# Side-chain substitutions in a nanobody designed against HigB

The target was the mRNA interferase HigB from Endozoicomonas: MHIIAKKKFVEATQKHPRYADAIMETYQVLSKGSFTDTHVLQRIFKSLERFRYDKDAYIIDISGNHMRLIGIFYFKSQKVFIKHIVDHKEYDQIIKRCRKGGKL

The starting binder was a nanobody of 118 residues: EVQLVESGGGLVQPGGSLRLSCAASDYTSSIVLMGWYRQAPGKGREFVAAIFDDGSTYYADSVKGRFTISRDNSKNTVYLQMNSLRAEDTAVYYCAAYVWSPPKGFYWGQGTQVTVSS

Predicted structure:
Amino acid sequence: MHIIAKKKFVEATQKHPRYADAIMETYQVLSKGSFTDTHVLQRIFKSLERFRYDKDAYIIDISGNHMRLIGIFYFKSQKVFIKHIVDHKEYDQIIKRCRKGGKL
Amino acid sequence: EVQLVESGGGLVQPGGSLRLSCAASDYTSSIVLMGWYRQAPGKGREFVAAIFDDGSTYYADSVKGRFTISRDNSKNTVYLQMNSLRAEDTAVYYCAAYVWSPPKGFYWGQGTQVTVSS
Repeated sequence: MHIIAKKKFVEATQKHPRYADAIMETYQVLSKGSFTDTHVLQRIFKSLERFRYDKDAYIIDISGNHMRLIGIFYFKSQKVFIKHIVDHKEYDQIIKRCRKGGKL
Repeated sequence: EVQLVESGGGLVQPGGSLRLSCAASDYTSSIVLMGWYRQAPGKGREFVAAIFDDGSTYYADSVKGRFTISRDNSKNTVYLQMNSLRAEDTAVYYCAAYVWSPPKGFYWGQGTQVTVSS
């Protein structure tokens, strides 16, 4: 898939160096793969979940459940917009913001 | 396994320029990302710049507009052009690469000293 924006992966590897290998592995699998729908994507990323507060947003666990990627997936165009790559603390803050109608 | 060989460090006056080079030893490796980190005495290692295999570049705010990263994919070599150097740029500069070909992962150089002093 075409990844927008790659900088999110670079930033996540800096902030979370102990998960840097897993973060970049997730980047490469997404970048080189073609995923026609959520079923195909879930065969590769078993942890795939729908993000409750945005119909096109999905969550992928990285390095077990230590890190979470939130992205907006456009399967027909094979594009993914990376919104966040975060730990549990940051994820909880994003959830709180989205519950209040805030921005993803 | 990939080995990274850095060169181009040294002593320079404030306002001066240096060019760092980092060559990967294995030309058959699938190198997805190359970049530079730096560590000043008593500080943690900080990101400086990175370049992907498609030429996309990213910079730390502290170096944006002064440093330029570039890559020669035919040689698996990355360059860091450092202009308008300041005393706070004094650090050991480490080359890093993420390699997709086995063994996958991040690889690091041994570092090259950059000293900006009058």

The site lay on target helices, from Lys6 to Lys32, and was approached by the nanobody's three binding loops (CDR1 to CDR3) and its framework. Numbering is sequential along each chain and follows no antibody scheme. No affinities were measured; every structure and outcome here is a computed prediction. Each design was made from, and compared with, the best one so far, called the parent.

## 1. Binder positions 32 and 98

With leucine in place of Val32 and valine in place of Tyr98, modelled binding dropped sharply. In the parent, Val32 of CDR1 lay against target Tyr27 and Gln28, and Tyr98 of CDR3 against target Met24. The variant could not be placed reliably, and either substitution might have been responsible.

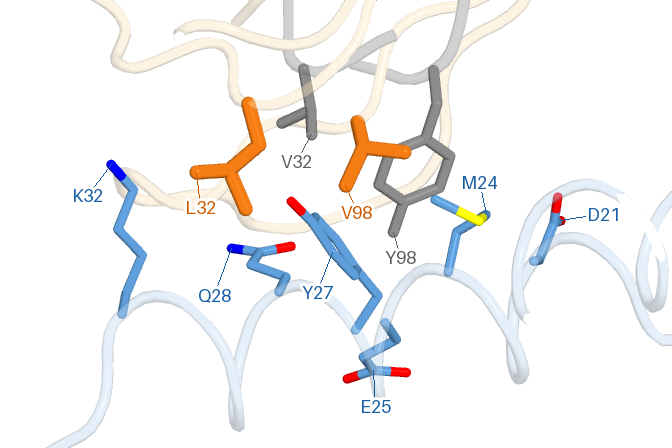
Leu32 and Val98 near target Met24, Tyr27 and Gln28, with old side chains in gray, new ones in orange and target residues in blue. The close-ups each come from a single predicted structure, whose polar contacts are dashed; the text follows the consensus of the predictions, so the two can differ.

## 2. Binder positions 32 and 106

The prediction for isoleucine in place of Val32 and tryptophan in place of Phe106 was a loss. Ile32 kept valine's partners. In CDR3, Trp106 still covered target Thr13, Ala20 and Met24, but exchanged a backbone hydrogen bond to Asp21 for a bond to the backbone of Ala20. Salt bridges also formed from binder Asp53 and Lys104 to target Lys32 and Glu25, respectively, so the contacts did not readily explain the decline.

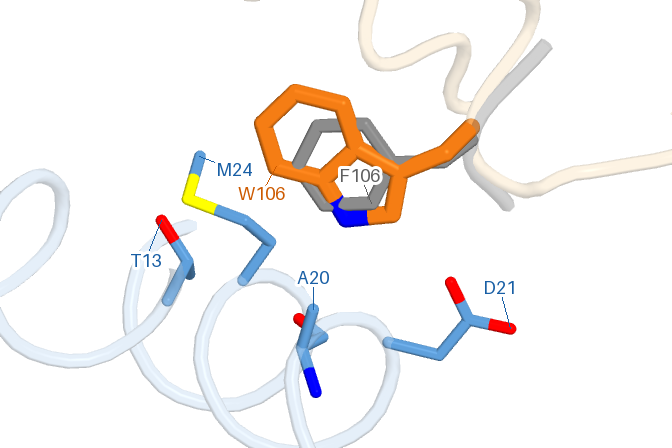
Tryptophan in place of Phe106, with target Thr13, Ala20, Asp21 and Met24.

## 3. Binder position 33

As a result of tyrosine in place of Leu33, predicted affinity decreased greatly. The CDR1 leucine had rested on target Met24, a pairing of two nonpolar side chains. No dependable binding geometry remained, suggesting that a larger, rigid ring with a polar tip fitted poorly there.

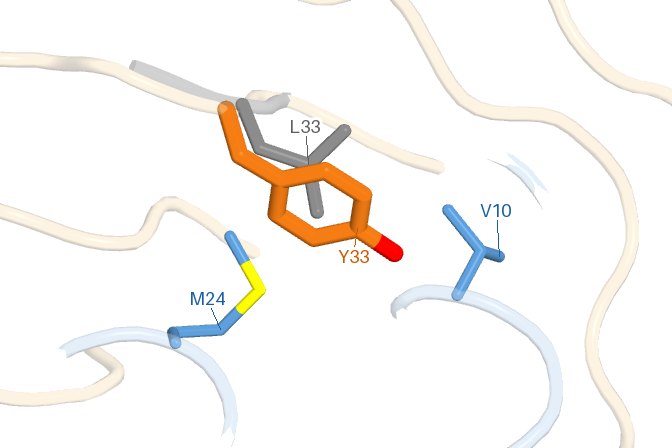
Tyrosine in place of Leu33, with target Val10 and Met24.

## 4. Binder position 100

Threonine was tried in place of Trp100, and computed binding fell. The CDR3 tryptophan had spanned target Glu25 and Gln28, whereas threonine reached only Gln28. Binder Lys104 gained a salt bridge to Glu25, but this apparently did not make up for the broad indole surface.

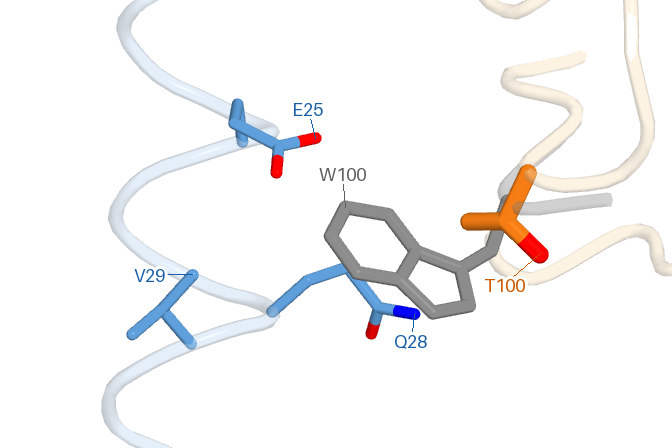
Threonine in place of Trp100, with target Glu25, Gln28 and Val29.

## 5. Binder positions 98 and 106

For tryptophan in place of Tyr98 and tyrosine in place of Phe106, the prediction was a gain. Trp98 kept target Met24, extended to Glu25 and hydrogen-bonded to Asp21, a carboxylate well suited to an indole NH. Tyr106 retained target Ala20 and Met24 but gave up Thr13 and the bond to Asp21. Binder Asp53 and Lys104 again bridged to target Lys32 and Glu25. Neither substitution could be credited alone, and both entered the new parent.

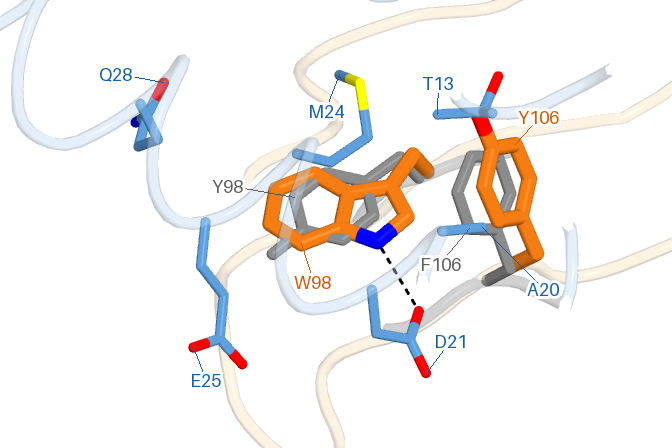
Trp98 and Tyr106, with target Ala20, Asp21, Met24 and Glu25.

## 6. Binder positions 104 and 105

With tryptophan in place of Lys104 and arginine in place of Gly105, predicted affinity decreased. The CDR3 lysine's salt bridge to target Glu25 disappeared, and both new residues merely grazed target Asp21. Binder Asp53 also lost its bridge to target Lys32, and Trp98 its bond to Asp21. Moving the positive charge along by one residue thus seemed no substitute for the original pairing.

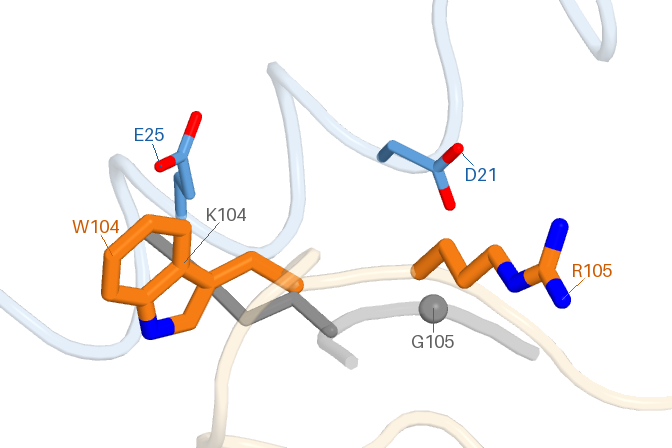
Trp104 and Arg105, with target Asp21 and Glu25.

## 7. Binder position 58

Glutamate was tried in place of Tyr58, and modelled binding held roughly steady. The CDR2 tyrosine had touched target Lys7, Val10 and Glu11, hydrogen-bonding to the last. Glutamate lay along target Lys6 and Lys7 without forming a salt bridge. Binder Ser56 gained a hydrogen bond to Lys6 and Tyr59 a backbone bond to Lys7, while framework Phe47 traded its packing against target Gln14 for a backbone bond. These changes appeared to cancel, and the parent was retained.

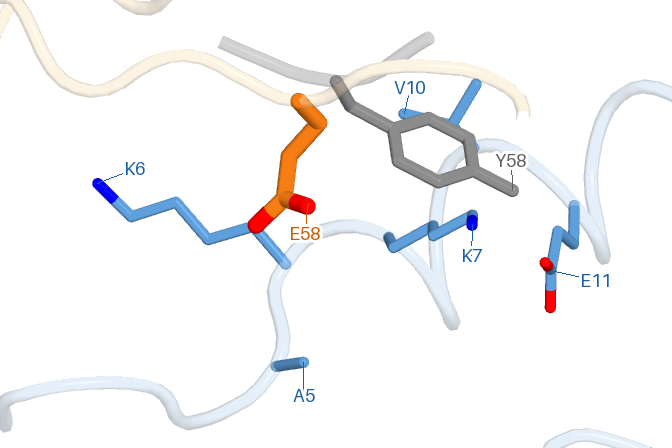
Glutamate in place of Tyr58, with target Lys6, Lys7, Val10 and Glu11.

## 8. Binder position 105

The computed outcome for threonine in place of Gly105 was a large loss. Glycine had only brushed target Asp21, so lost contact hardly explained why the variant had no reliable placement. CDR3 may have depended on glycine's backbone freedom, which branched threonine would restrict more than the arginine of design 6.

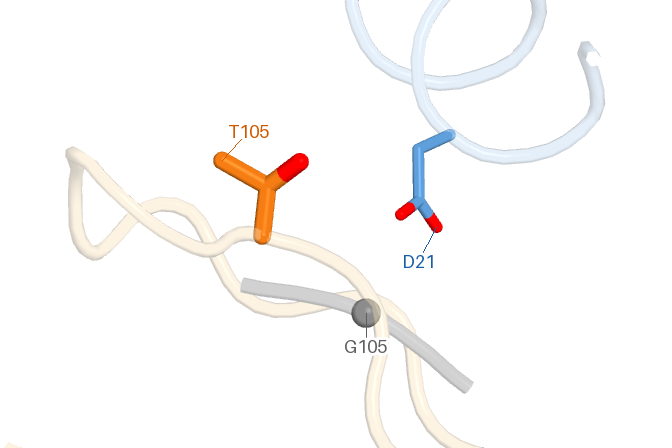
Threonine in place of Gly105, beside target Asp21.

## 9. Binder positions 33 and 106

Following substitution of glutamate in place of Leu33 and asparagine in place of Tyr106, predicted affinity decreased steeply. Both original residues had lain against target Met24, and Tyr106 also against Ala20. No credible complex emerged. Polar groups probably suited this nonpolar patch badly, although their separate effects were unresolved.

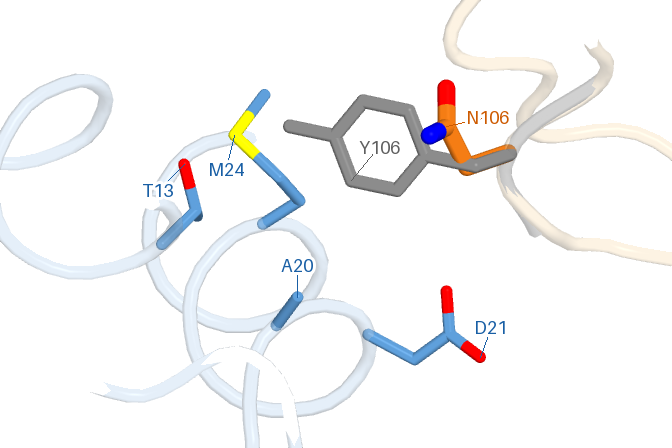
Asparagine in place of Tyr106, laid onto the parent's pose, with target Ala20 and Met24.

## 10. Binder positions 32 and 54

Alanine was tried in place of Val32, with threonine in place of Asp54, and modelled binding dropped sharply. The variant's position on the target became uncertain. Alanine offered less surface to target Tyr27 and Gln28, and neutral threonine could not reproduce the salt bridge from CDR2 to target Lys6. Either deficit might have mattered.

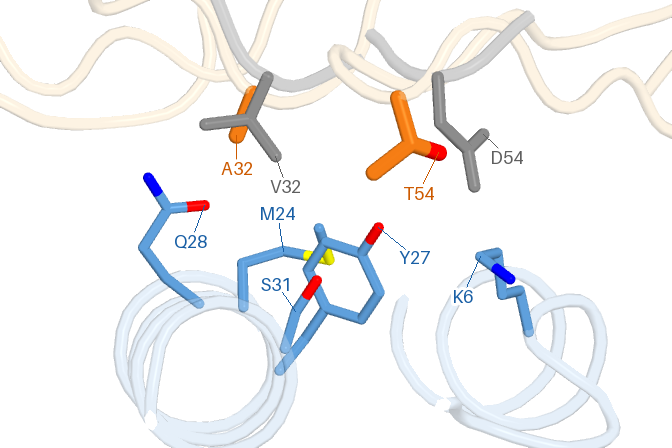
Ala32 and Thr54, with target Lys6, Tyr27 and Gln28.

## 11. Binder position 52

The prediction for tyrosine in place of Phe52 was a large loss. This CDR2 ring had nestled among target Lys6, Val10 and Tyr27. One added hydroxyl left the binder without a trustworthy orientation, suggesting that the pocket lacked either room or a hydrogen-bonding partner for it.

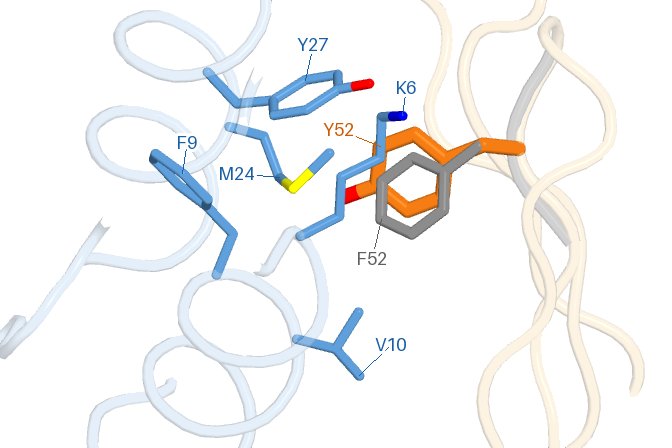
Tyrosine in place of Phe52, laid onto the parent's pose, with target Lys6, Val10 and Tyr27.

## 12. Binder positions 98 and 106

As a result of tyrosine in place of Trp98 and tryptophan in place of Tyr106, computed affinity decreased. Tyr98 touched only target Met24, forfeiting Glu25 and the bond to Asp21. Binder Tyr58 also shifted from target Val10 and Glu11 toward Lys6. Trp106 added target Thr13 and Asp21, but, as in design 2, this larger ring came with no net benefit.

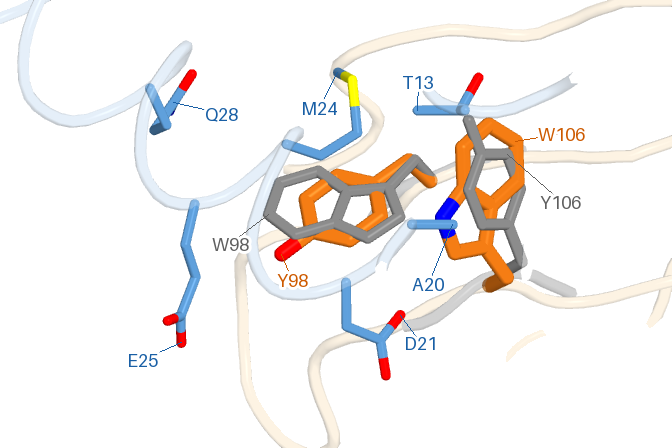
Tyr98 and Trp106, with target Thr13, Ala20, Asp21, Met24 and Glu25.

## 13. Binder positions 33 and 52

When phenylalanine was tried in place of Leu33 and tyrosine in place of Phe52, modelled binding fell greatly. The parent's contacts with target Met24 and the Lys6, Val10 and Tyr27 pocket gave way to an unresolved arrangement. Tyr52 alone had done as much, so little could be inferred about Phe33.

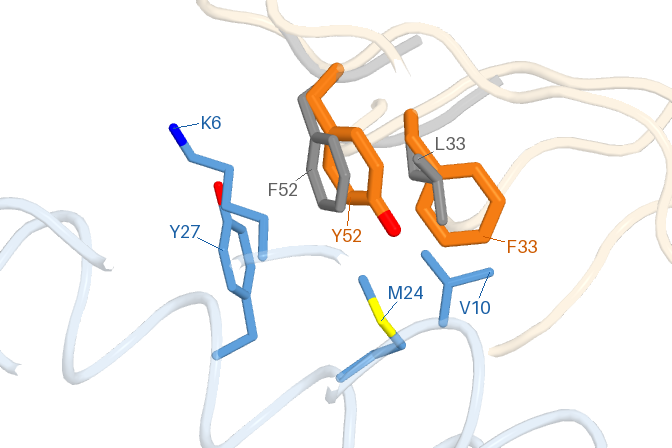
Phe33 and Tyr52, laid onto the parent's pose, with target Lys6, Val10, Met24 and Tyr27.

## 14. Binder positions 59 and 104

The computed outcome for aspartate in place of Tyr59 and arginine in place of Lys104 was a gain. Neither residue at CDR2 position 59 touched the target consistently, and arginine preserved lysine's packing and salt bridge with target Glu25. Its guanidinium group may have engaged the carboxylate better, but the contacts did not account for the improvement. Both substitutions were carried forward.

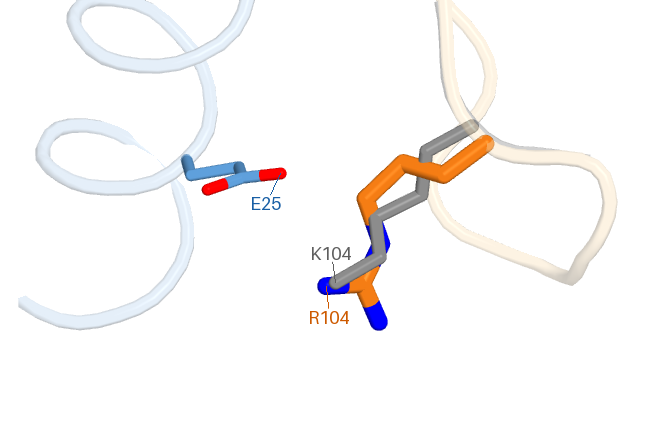
Arginine in place of Lys104, with target Glu25.

## 15. Binder position 58

With valine in place of Tyr58, predicted affinity increased. Valine left target Val10 and Glu11 and lay against Lys6 and Lys7. Framework Arg45 and Phe47 gained backbone hydrogen bonds to target Gln14, Phe47 ceasing to pack there, and binder Ser56 bonded to Lys6. Glutamate had produced a similar rearrangement without benefit, albeit in an earlier parent, so a compact nonpolar group may have better suited the lysines' hydrocarbon stems. Val58 was kept.

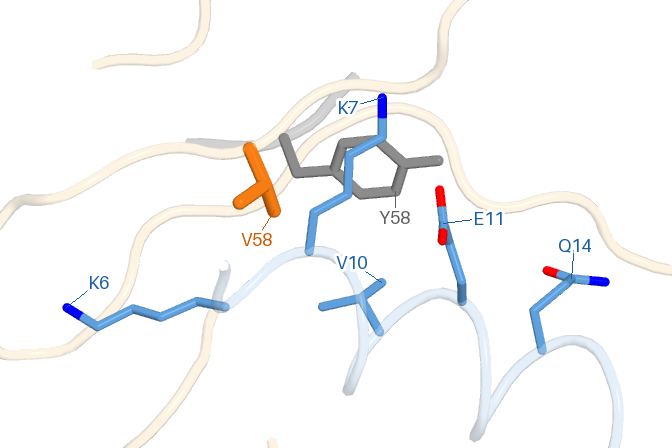
Valine in place of Tyr58, with target Lys6, Lys7, Val10, Glu11 and Gln14.

## 16. Binder positions 53 and 98

Glycine was tried in place of Asp53, with tyrosine in place of Trp98, and modelled binding dropped. Glycine removed the CDR2 salt bridge to target Lys32. Tyr98 still touched target Met24 and bonded to the backbone of Asp21, but no longer reached Glu25. Binder Arg104 also lost its packing against Glu25, and Arg45 its bond to target Gln14. The cost could not be divided between the substitutions.

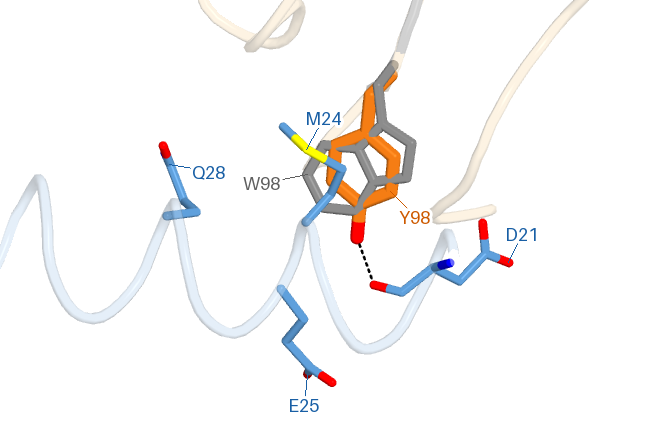
Tyrosine in place of Trp98, with target Asp21, Met24 and Glu25.

## The resulting interface

Design 15 was the best overall, with a confidently modelled interface and far stronger predicted binding than the start. It carried Val58, Asp59, Trp98, Arg104 and Tyr106: EVQLVESGGGLVQPGGSLRLSCAASDYTSSIVLMGWYRQAPGKGREFVAAIFDDGSTVDADSVKGRFTISRDNSKNTVYLQMNSLRAEDTAVYYCAAWVWSPPRGYYWGQGTQVTVSS

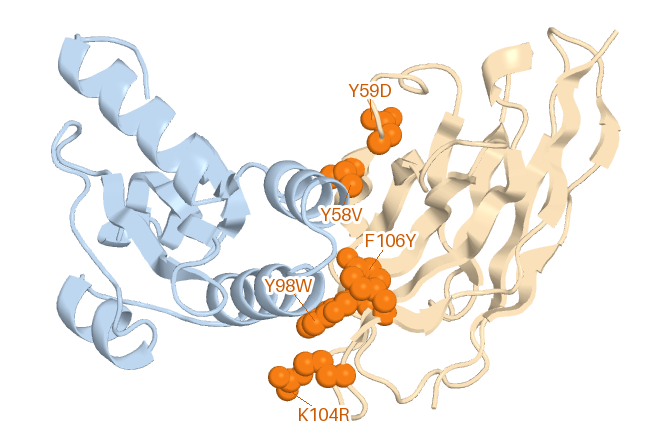
The final complex, with the target in pale blue, the binder in pale orange and side chains that differ from the start as orange spheres.

The predictions favored a close-fitting, largely nonpolar center. Binder Phe52 sat among target Lys6, Val10 and Tyr27, with Phe47 also on Val10 and Val32 against Tyr27 and Gln28. Leu33, Trp98 and Tyr106 surrounded target Met24, while Trp100 covered Glu25 and Gln28.

Around this center they favored complementary charges, with binder Asp53, Asp54 and Asp61 paired with target Lys32, Lys6 and Lys7, respectively, and binder Arg104 with target Glu25. Hydrogen bonds linked Trp98 to target Asp21, Ser56 to Lys6, the backbone of Asp59 to Lys7, and the framework backbone to Gln14. Small, nonpolar valine was preferred at binder position 58.

Single substitutions argued against tyrosine at binder positions 33 and 52 and threonine at 100 and 105. Paired substitutions cautioned, less decisively, against resizing Val32, replacing Trp98, placing tryptophan at 106, setting small polar or charged groups against target Met24, or removing the salt-bridging charges.